# Editing an antibody Fv against a host attachment protein

The target was the host attachment protein from Alphaproteobacteria.

Target sequence: MSHGPQKMLWVAVIDGSKGLIYRNEGDAKHPVLKPVEIDKQDVPQSQDIVSDRPGRKSDGLHGQRSAMDEGDPHEQQEKRFVEDIAEFLNAASHKDEFDEILIYAASRSLGIIRPKYHVELQKRVRGEFDLDVVNEPVNELEKRVSAALSPS

Starting Fv, numbered sequentially along each chain: VH: QVQLVESGGGVVRPGRSLRLSCAASGFTLSNYHMNWVRQAPGKGLEWVAYINRDTGTTYYRDSVKGRFTISRDDSKNTLYLQMNSLRTEDTAVYYCARMSKLKTPSGKVTYAMDVWGLGTTVTVSS VL: DIVMTQSPLSLSVTPGEPASISCRSSQSVQVSPEKNYLDWYLQKPGHSPQLLIYLASNRFSGVPDRFSGSGSGTEYTLKISRVEAEDVGVYYCMQDLYWPLTFGQGTKLEIK

Backbone model:
Amino acid sequence: MSHGPQKMLWVAVIDGSKGLIYRNEGDAKHPVLKPVEIDKQDVPQSQDIVSDRPGRKSDGLHGQRSAMDEGDPHEQQEKRFVEDIAEFLNAASHKDEFDEILIYAASRSLGIIRPKYHVELQKRVRGEFDLDVVNEPVNELEKRVSAALSPS
Amino acid sequence: QVQLVESGGGVVRPGRSLRLSCAASGFTLSNYHMNWVRQAPGKGLEWVAYINRDTGTTYYRDSVKGRFTISRDDSKNTLYLQMNSLRTEDTAVYYCARMSKLKTPSGKVTYAMDVWGLGTTVTVSS
Amino acid sequence: DIVMTQSPLSLSVTPGEPASISCRSSQSVQVSPEKNYLDWYLQKPGHSPQLLIYLASNRFSGVPDRFSGSGSGTEYTLKISRVEAEDVGVYYCMQDLYWPLTFGQGTKLEIK
């Protein structure tokens, strides 16, 4: 039987195209994850970016993929999206919207987000999990969260 | 009584290593984010390193990154600072500091360094 | 890195008189009216630092009410309404909004 004040927990599930942010309205044993509204308007899928994606021939010697490796507009757009999620989470931490946060993201996305943490957000990170689970049903995510919060 | 006690300081030549220890008593170290802060002779305070209580994620000031490693052993209730490739500019008193969650009267939240150790002196000279 | 600049660097005060110490940050450490990520520490002679003020204006547990903090944006002030002998030491401001954490250079308070 749950008594006393409960810490507000958020759960973020992130990849380069999708950021799913949940608030736990249940408890640690039985999480109930409800979406937190986030402004996702705005990773543009511009026609210009798509038409630049095929690699440029650089000089005929090496060239077929060199420009794509460094200048891929789609990859930069995905990085910017992950950085925008970090900005949202930083702002939410300053507003005290959560006490703790669990972050599920593959290692590339974790590598983008960690340098962007403000000190306040970093201090609220309870767990970081190198998993791409953006396509999991919420009930499976709730099982992961319950396991992550279990004492042991 | 809540207390932090550092040890392991000493006099060493440049390029050598030292390991500092910070023993916690009166509280469980792994429940708190921890920092190292140093103070060169006659100078001000300088933050060195941080470790997250839950994830073990670390942050360092740029001048020590790659040379210093913050870590802890929860079974010994002890925080460590491994200092490699020491330089004369690393000469300082080293403090460990506990970082705790605080609330304002209006319910706003922050974290601050509320418990500091006694300090241990590191001298790097040729 | 955010540079924290204190003024004055040294202050000599007659017991019972007020003292005021300023701290300026190279960029804002305020994110909202109630969230100013600036702390004040006192290091008494021969001792470790101790926390005085957090979030610019909130006294830490056990800190006498003669200490008060204020400010916003890039400008912050610590005031002592009536200085006592036990207040001697070096006062540091610190920001913890961005990594790395940075301190001011310190203000030494002495009794005349």

All structures and binding effects described here were predicted by computation, not measured.

1. The first variant carried heavy K101L in CDR-H3, where the lysine had formed a salt bridge with target D99. In silico it greatly underperformed the starting design, which remained the reference. The leucine only grazed target M8, the pose shifted, and heavy V109 stopped packing against target D96. The charge pair had probably anchored the loop.

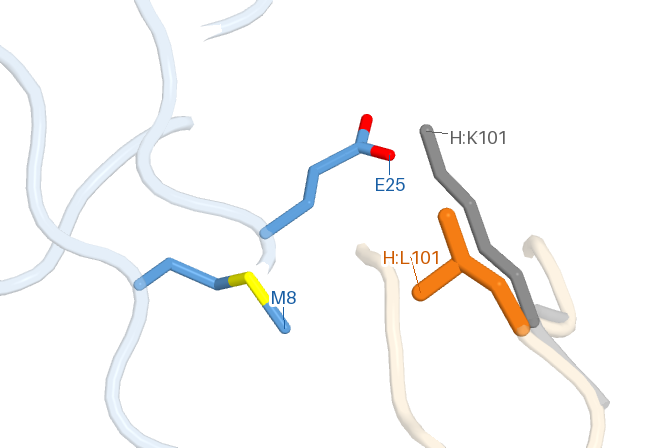
Heavy K101L near target M8 and E25, with the old binder laid onto the new pose (old side chain gray, new orange, target residues blue). Each close-up shows one of several predicted models, with close polar atoms joined by dashes; only those that persist from model to model count as bonds in the text.

2. Heavy N52D/D54G changed two CDR-H2 residues. N52 had hydrogen-bonded to target Q122 and the backbones of Q122 and V125, while D54 had rested against target R126, near the like-charged E100. The modelled interaction got weaker. Both new residues made only glancing contact, and heavy Y50 lost its hydrogen bond to target Q122. Aspartate lacks asparagine's donor group, a plausible cause, although the edits were not separated.

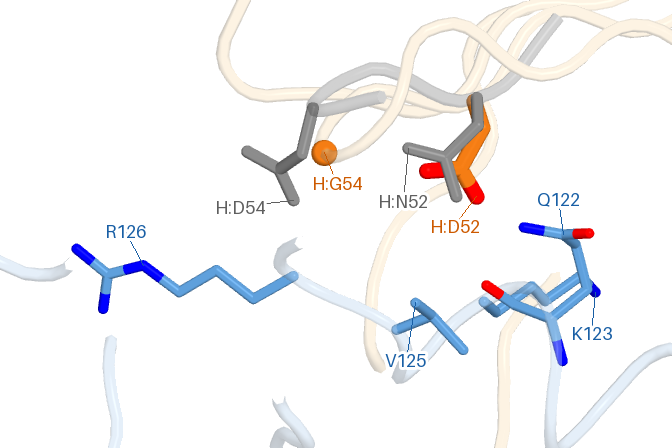
Heavy N52D/D54G beside target Q122, K123, V125 and R126.

3. Heavy Y111F/light D96L altered two partners of target K123: the CDR-H3 tyrosine had packed against it, and the CDR-L3 aspartate had formed a salt bridge with it. The pair was expected to hurt. Phenylalanine preserved the packing, but leucine merely brushed target V119. Leaving the lysine without its counter-charge may have been the cost, though neither edit was tested alone.

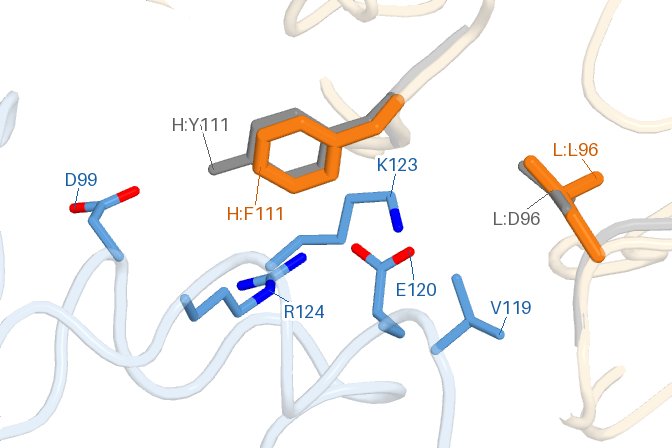
Heavy Y111F/light D96L with target V119, E120, K123 and R124.

4. Heavy H33Y replaced a CDR-H1 histidine that had lain against target K123 and hydrogen-bonded to its backbone. The modelled interaction became much weaker. Tyrosine made both contacts too, but heavy Y50 no longer packed against that lysine. The larger ring may have crowded the site, although the contacts did not explain so large a drop.

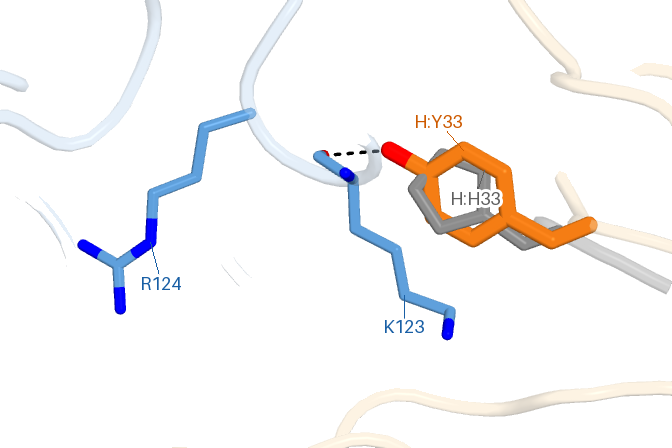
Heavy H33Y beside target K123 and R124.

5. Heavy D54L removed the CDR-H2 acid that had touched target R126 and sat near target E100. This variant underperformed by a wide margin in silico. Leucine kept the R126 contact and added none, while heavy Y50 lost its packing against target K123. Relieving the like-charge pairing was evidently not enough, and the size of the loss had no clear explanation.

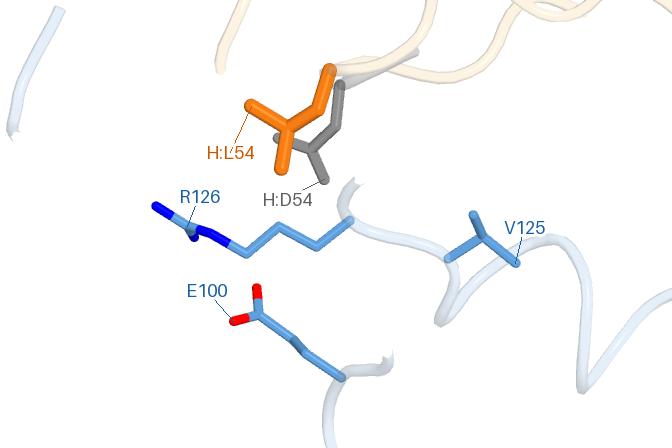
Heavy D54L with target E100, V125 and R126.

6. Heavy D54W/light Y37L changed the same aspartate along with a CDR-L1 tyrosine, which had hydrogen-bonded to target H94 and packed against H94 and E120. The combination was expected to hurt greatly. No reliable pose emerged, so the contacts could not show which edit was responsible.

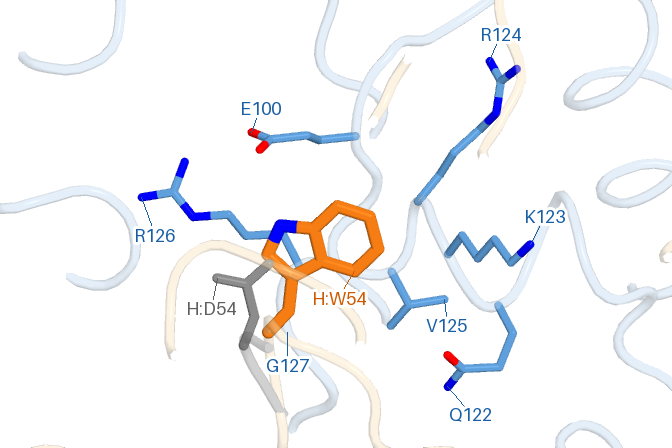
Heavy D54W near target E100 and Q122 to G127, with the variant laid onto the reference pose.

7. Light Y37T, on its own, shortened the side chain that had reached target H94 and E120. The variant underperformed in silico. Threonine held no consistent contact, and a new salt bridge from light K35 to target E120 did not make up the difference. The position probably needed tyrosine's reach and broad ring.

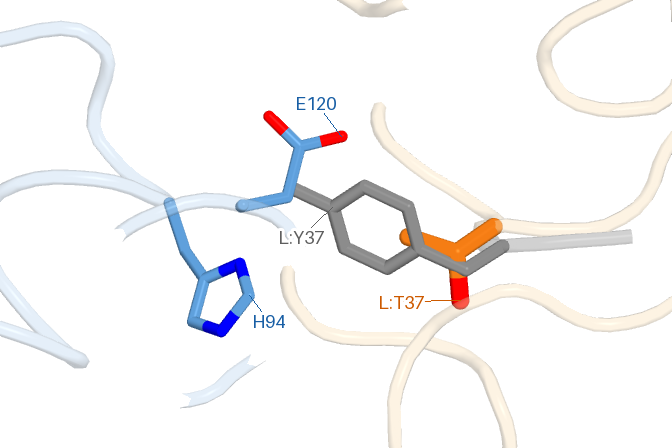
Light Y37T opposite target H94 and E120.

8. Light Y37S/L97H replaced that tyrosine and a CDR-L3 leucine, which had leaned on target H118 and shared a backbone hydrogen bond with target V119. The modelled interaction got far weaker. The Fv could not be placed with confidence; losing the tyrosine plausibly contributed, but the histidine's part was unknown.

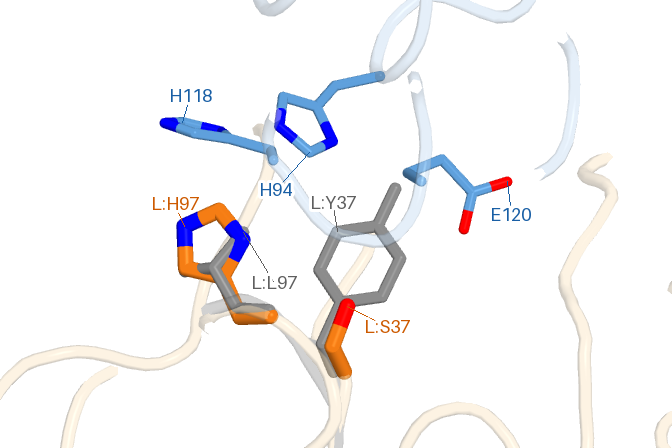
Light Y37S/L97H near target H94, H118 and E120, with the variant laid onto the reference pose.

9. Heavy M99W enlarged a CDR-H3 residue that had packed against target K123. The modelled interaction was essentially unchanged, and the starting design stayed the reference. Tryptophan touched both target V119 and K123, while heavy Y50 lost its packing against the lysine, so gains and losses may have cancelled.

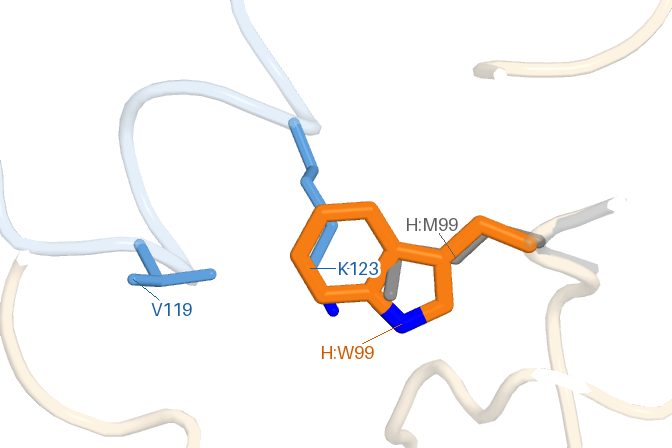
Heavy M99W with target V119 and K123.

10. Heavy V109K/Y111F made two edits in CDR-H3. V109 had contacted target D96 through packing and a backbone hydrogen bond, and Y111 had rested on target K123. The variant outperformed the reference in silico and took its place. Those contacts survived, and heavy K109 added a salt bridge to target D99. A second lysine at this acidic patch was the likely benefit, although neither edit was isolated.

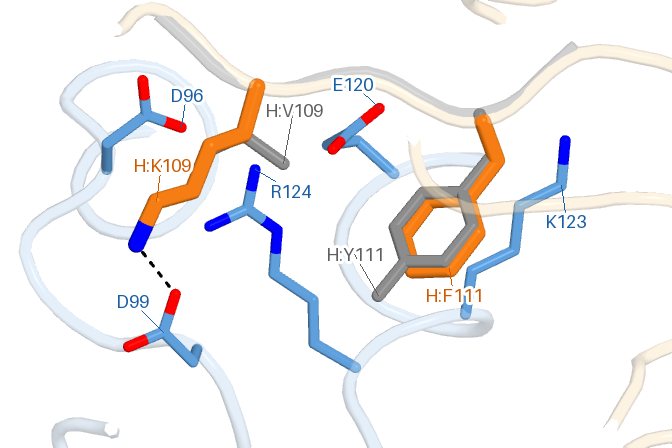
Heavy V109K/Y111F with target D96, D99, E120, K123 and R124.

11. On the new reference, heavy N52M removed the CDR-H2 amide that had hydrogen-bonded to target Q122 and V125. The edit was expected to hurt severely. Methionine only packed against V125, and heavy Y50 again lost its bond to Q122. Together with variant 2, this suggested a need for a compact hydrogen-bond donor facing the target backbone.

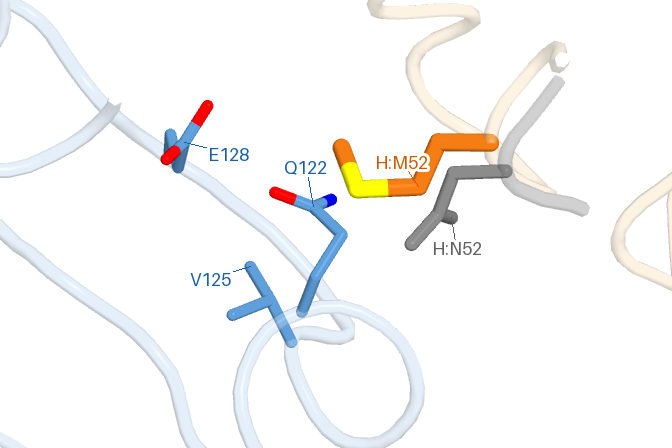
Heavy N52M beside target Q122, V125 and E128.

12. Light Y98Q exchanged a CDR-L3 ring, previously packed against target H118, for a flexible amide. In silico, the variant underperformed badly. Its pose was too uncertain for contacts to be read, but the aromatic surface may have helped seat the light chain.

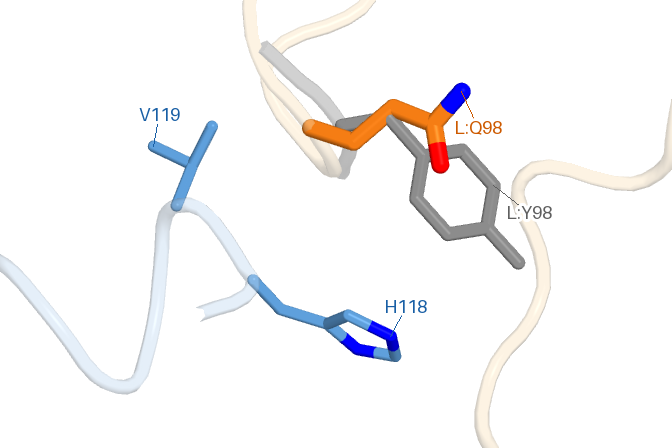
Light Y98Q near target H118 and V119, with the variant laid onto the reference pose.

13. Heavy D54W was next made as a single edit, replacing the aspartate beside target R126 and E100. The modelled interaction got stronger, and this variant became the reference. Tryptophan spread across target E100, R124, V125 and R126, apparently outweighing a lost salt bridge between heavy R53 and target E100. Its broad ring probably supplied packing that leucine and glycine could not. Variant 6 may therefore have suffered from light Y37L, though it also lacked heavy V109K/Y111F.

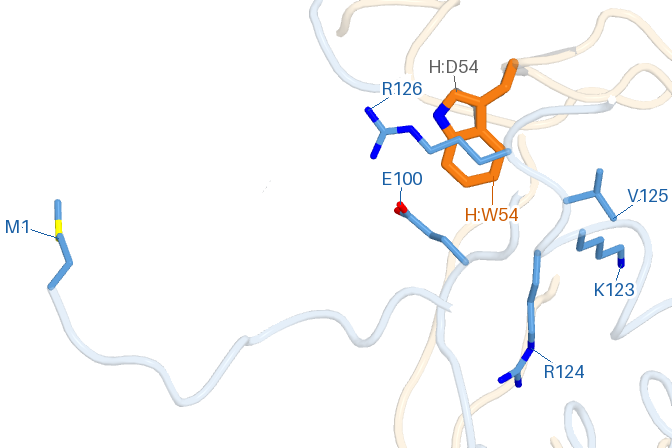
Heavy D54W with target E100, R124, V125 and R126.

14. Heavy M99D put an acid where the CDR-H3 methionine had lain against target K123. The edit was expected to help, and it joined the reference. Aspartate kept the packing and formed a salt bridge with the lysine, while light D96 lost its own. Because the bridge moved between chains, the gain may have come from a better-placed charge, something the bulk of variant 9 could not offer.

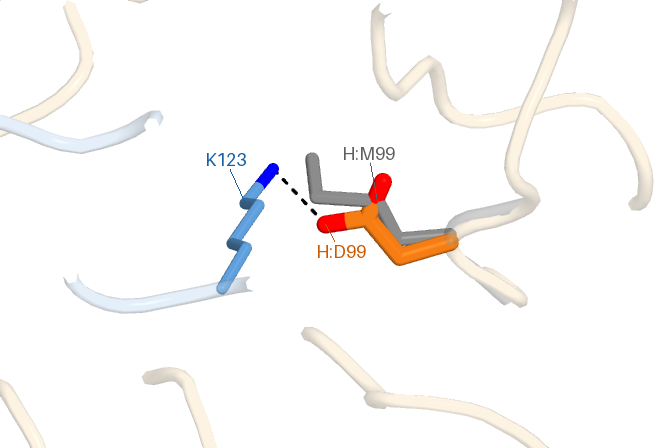
Heavy M99D beside target K123.

The best design was variant 14, which carried heavy D54W/M99D/V109K/Y111F with an unchanged light chain and far outperformed the start in silico.

Final sequence: VH: QVQLVESGGGVVRPGRSLRLSCAASGFTLSNYHMNWVRQAPGKGLEWVAYINRWTGTTYYRDSVKGRFTISRDDSKNTLYLQMNSLRTEDTAVYYCARDSKLKTPSGKKTFAMDVWGLGTTVTVSS VL: DIVMTQSPLSLSVTPGEPASISCRSSQSVQVSPEKNYLDWYLQKPGHSPQLLIYLASNRFSGVPDRFSGSGSGTEYTLKISRVEAEDVGVYYCMQDLYWPLTFGQGTKLEIK

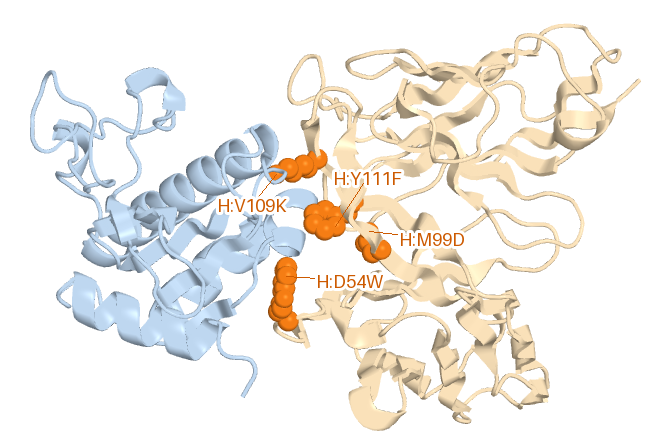
The final complex, with the target pale blue, the binder pale orange and the side chains that differ from the start as orange spheres.

The predictions favored a binder built around target Q122 and K123, with histidine at heavy 33, the hydrogen bonds of heavy Y50 and N52, and an acid at heavy 99 to meet the lysine. They also favored lysines at heavy 101 and 109 facing target D99, the latter tested only alongside heavy F111, and a broad aromatic at heavy 54 covering target E100 and R124 to R126. On the light chain, the preferred residues were tyrosines at 37 and 98, against target H94 and H118 respectively. The changes predicted to be worth avoiding were removing those rings, replacing the heavy N52 amide, placing tyrosine at heavy 33 or leucine at heavy 54, and leaving target D99 or K123 without an opposite charge.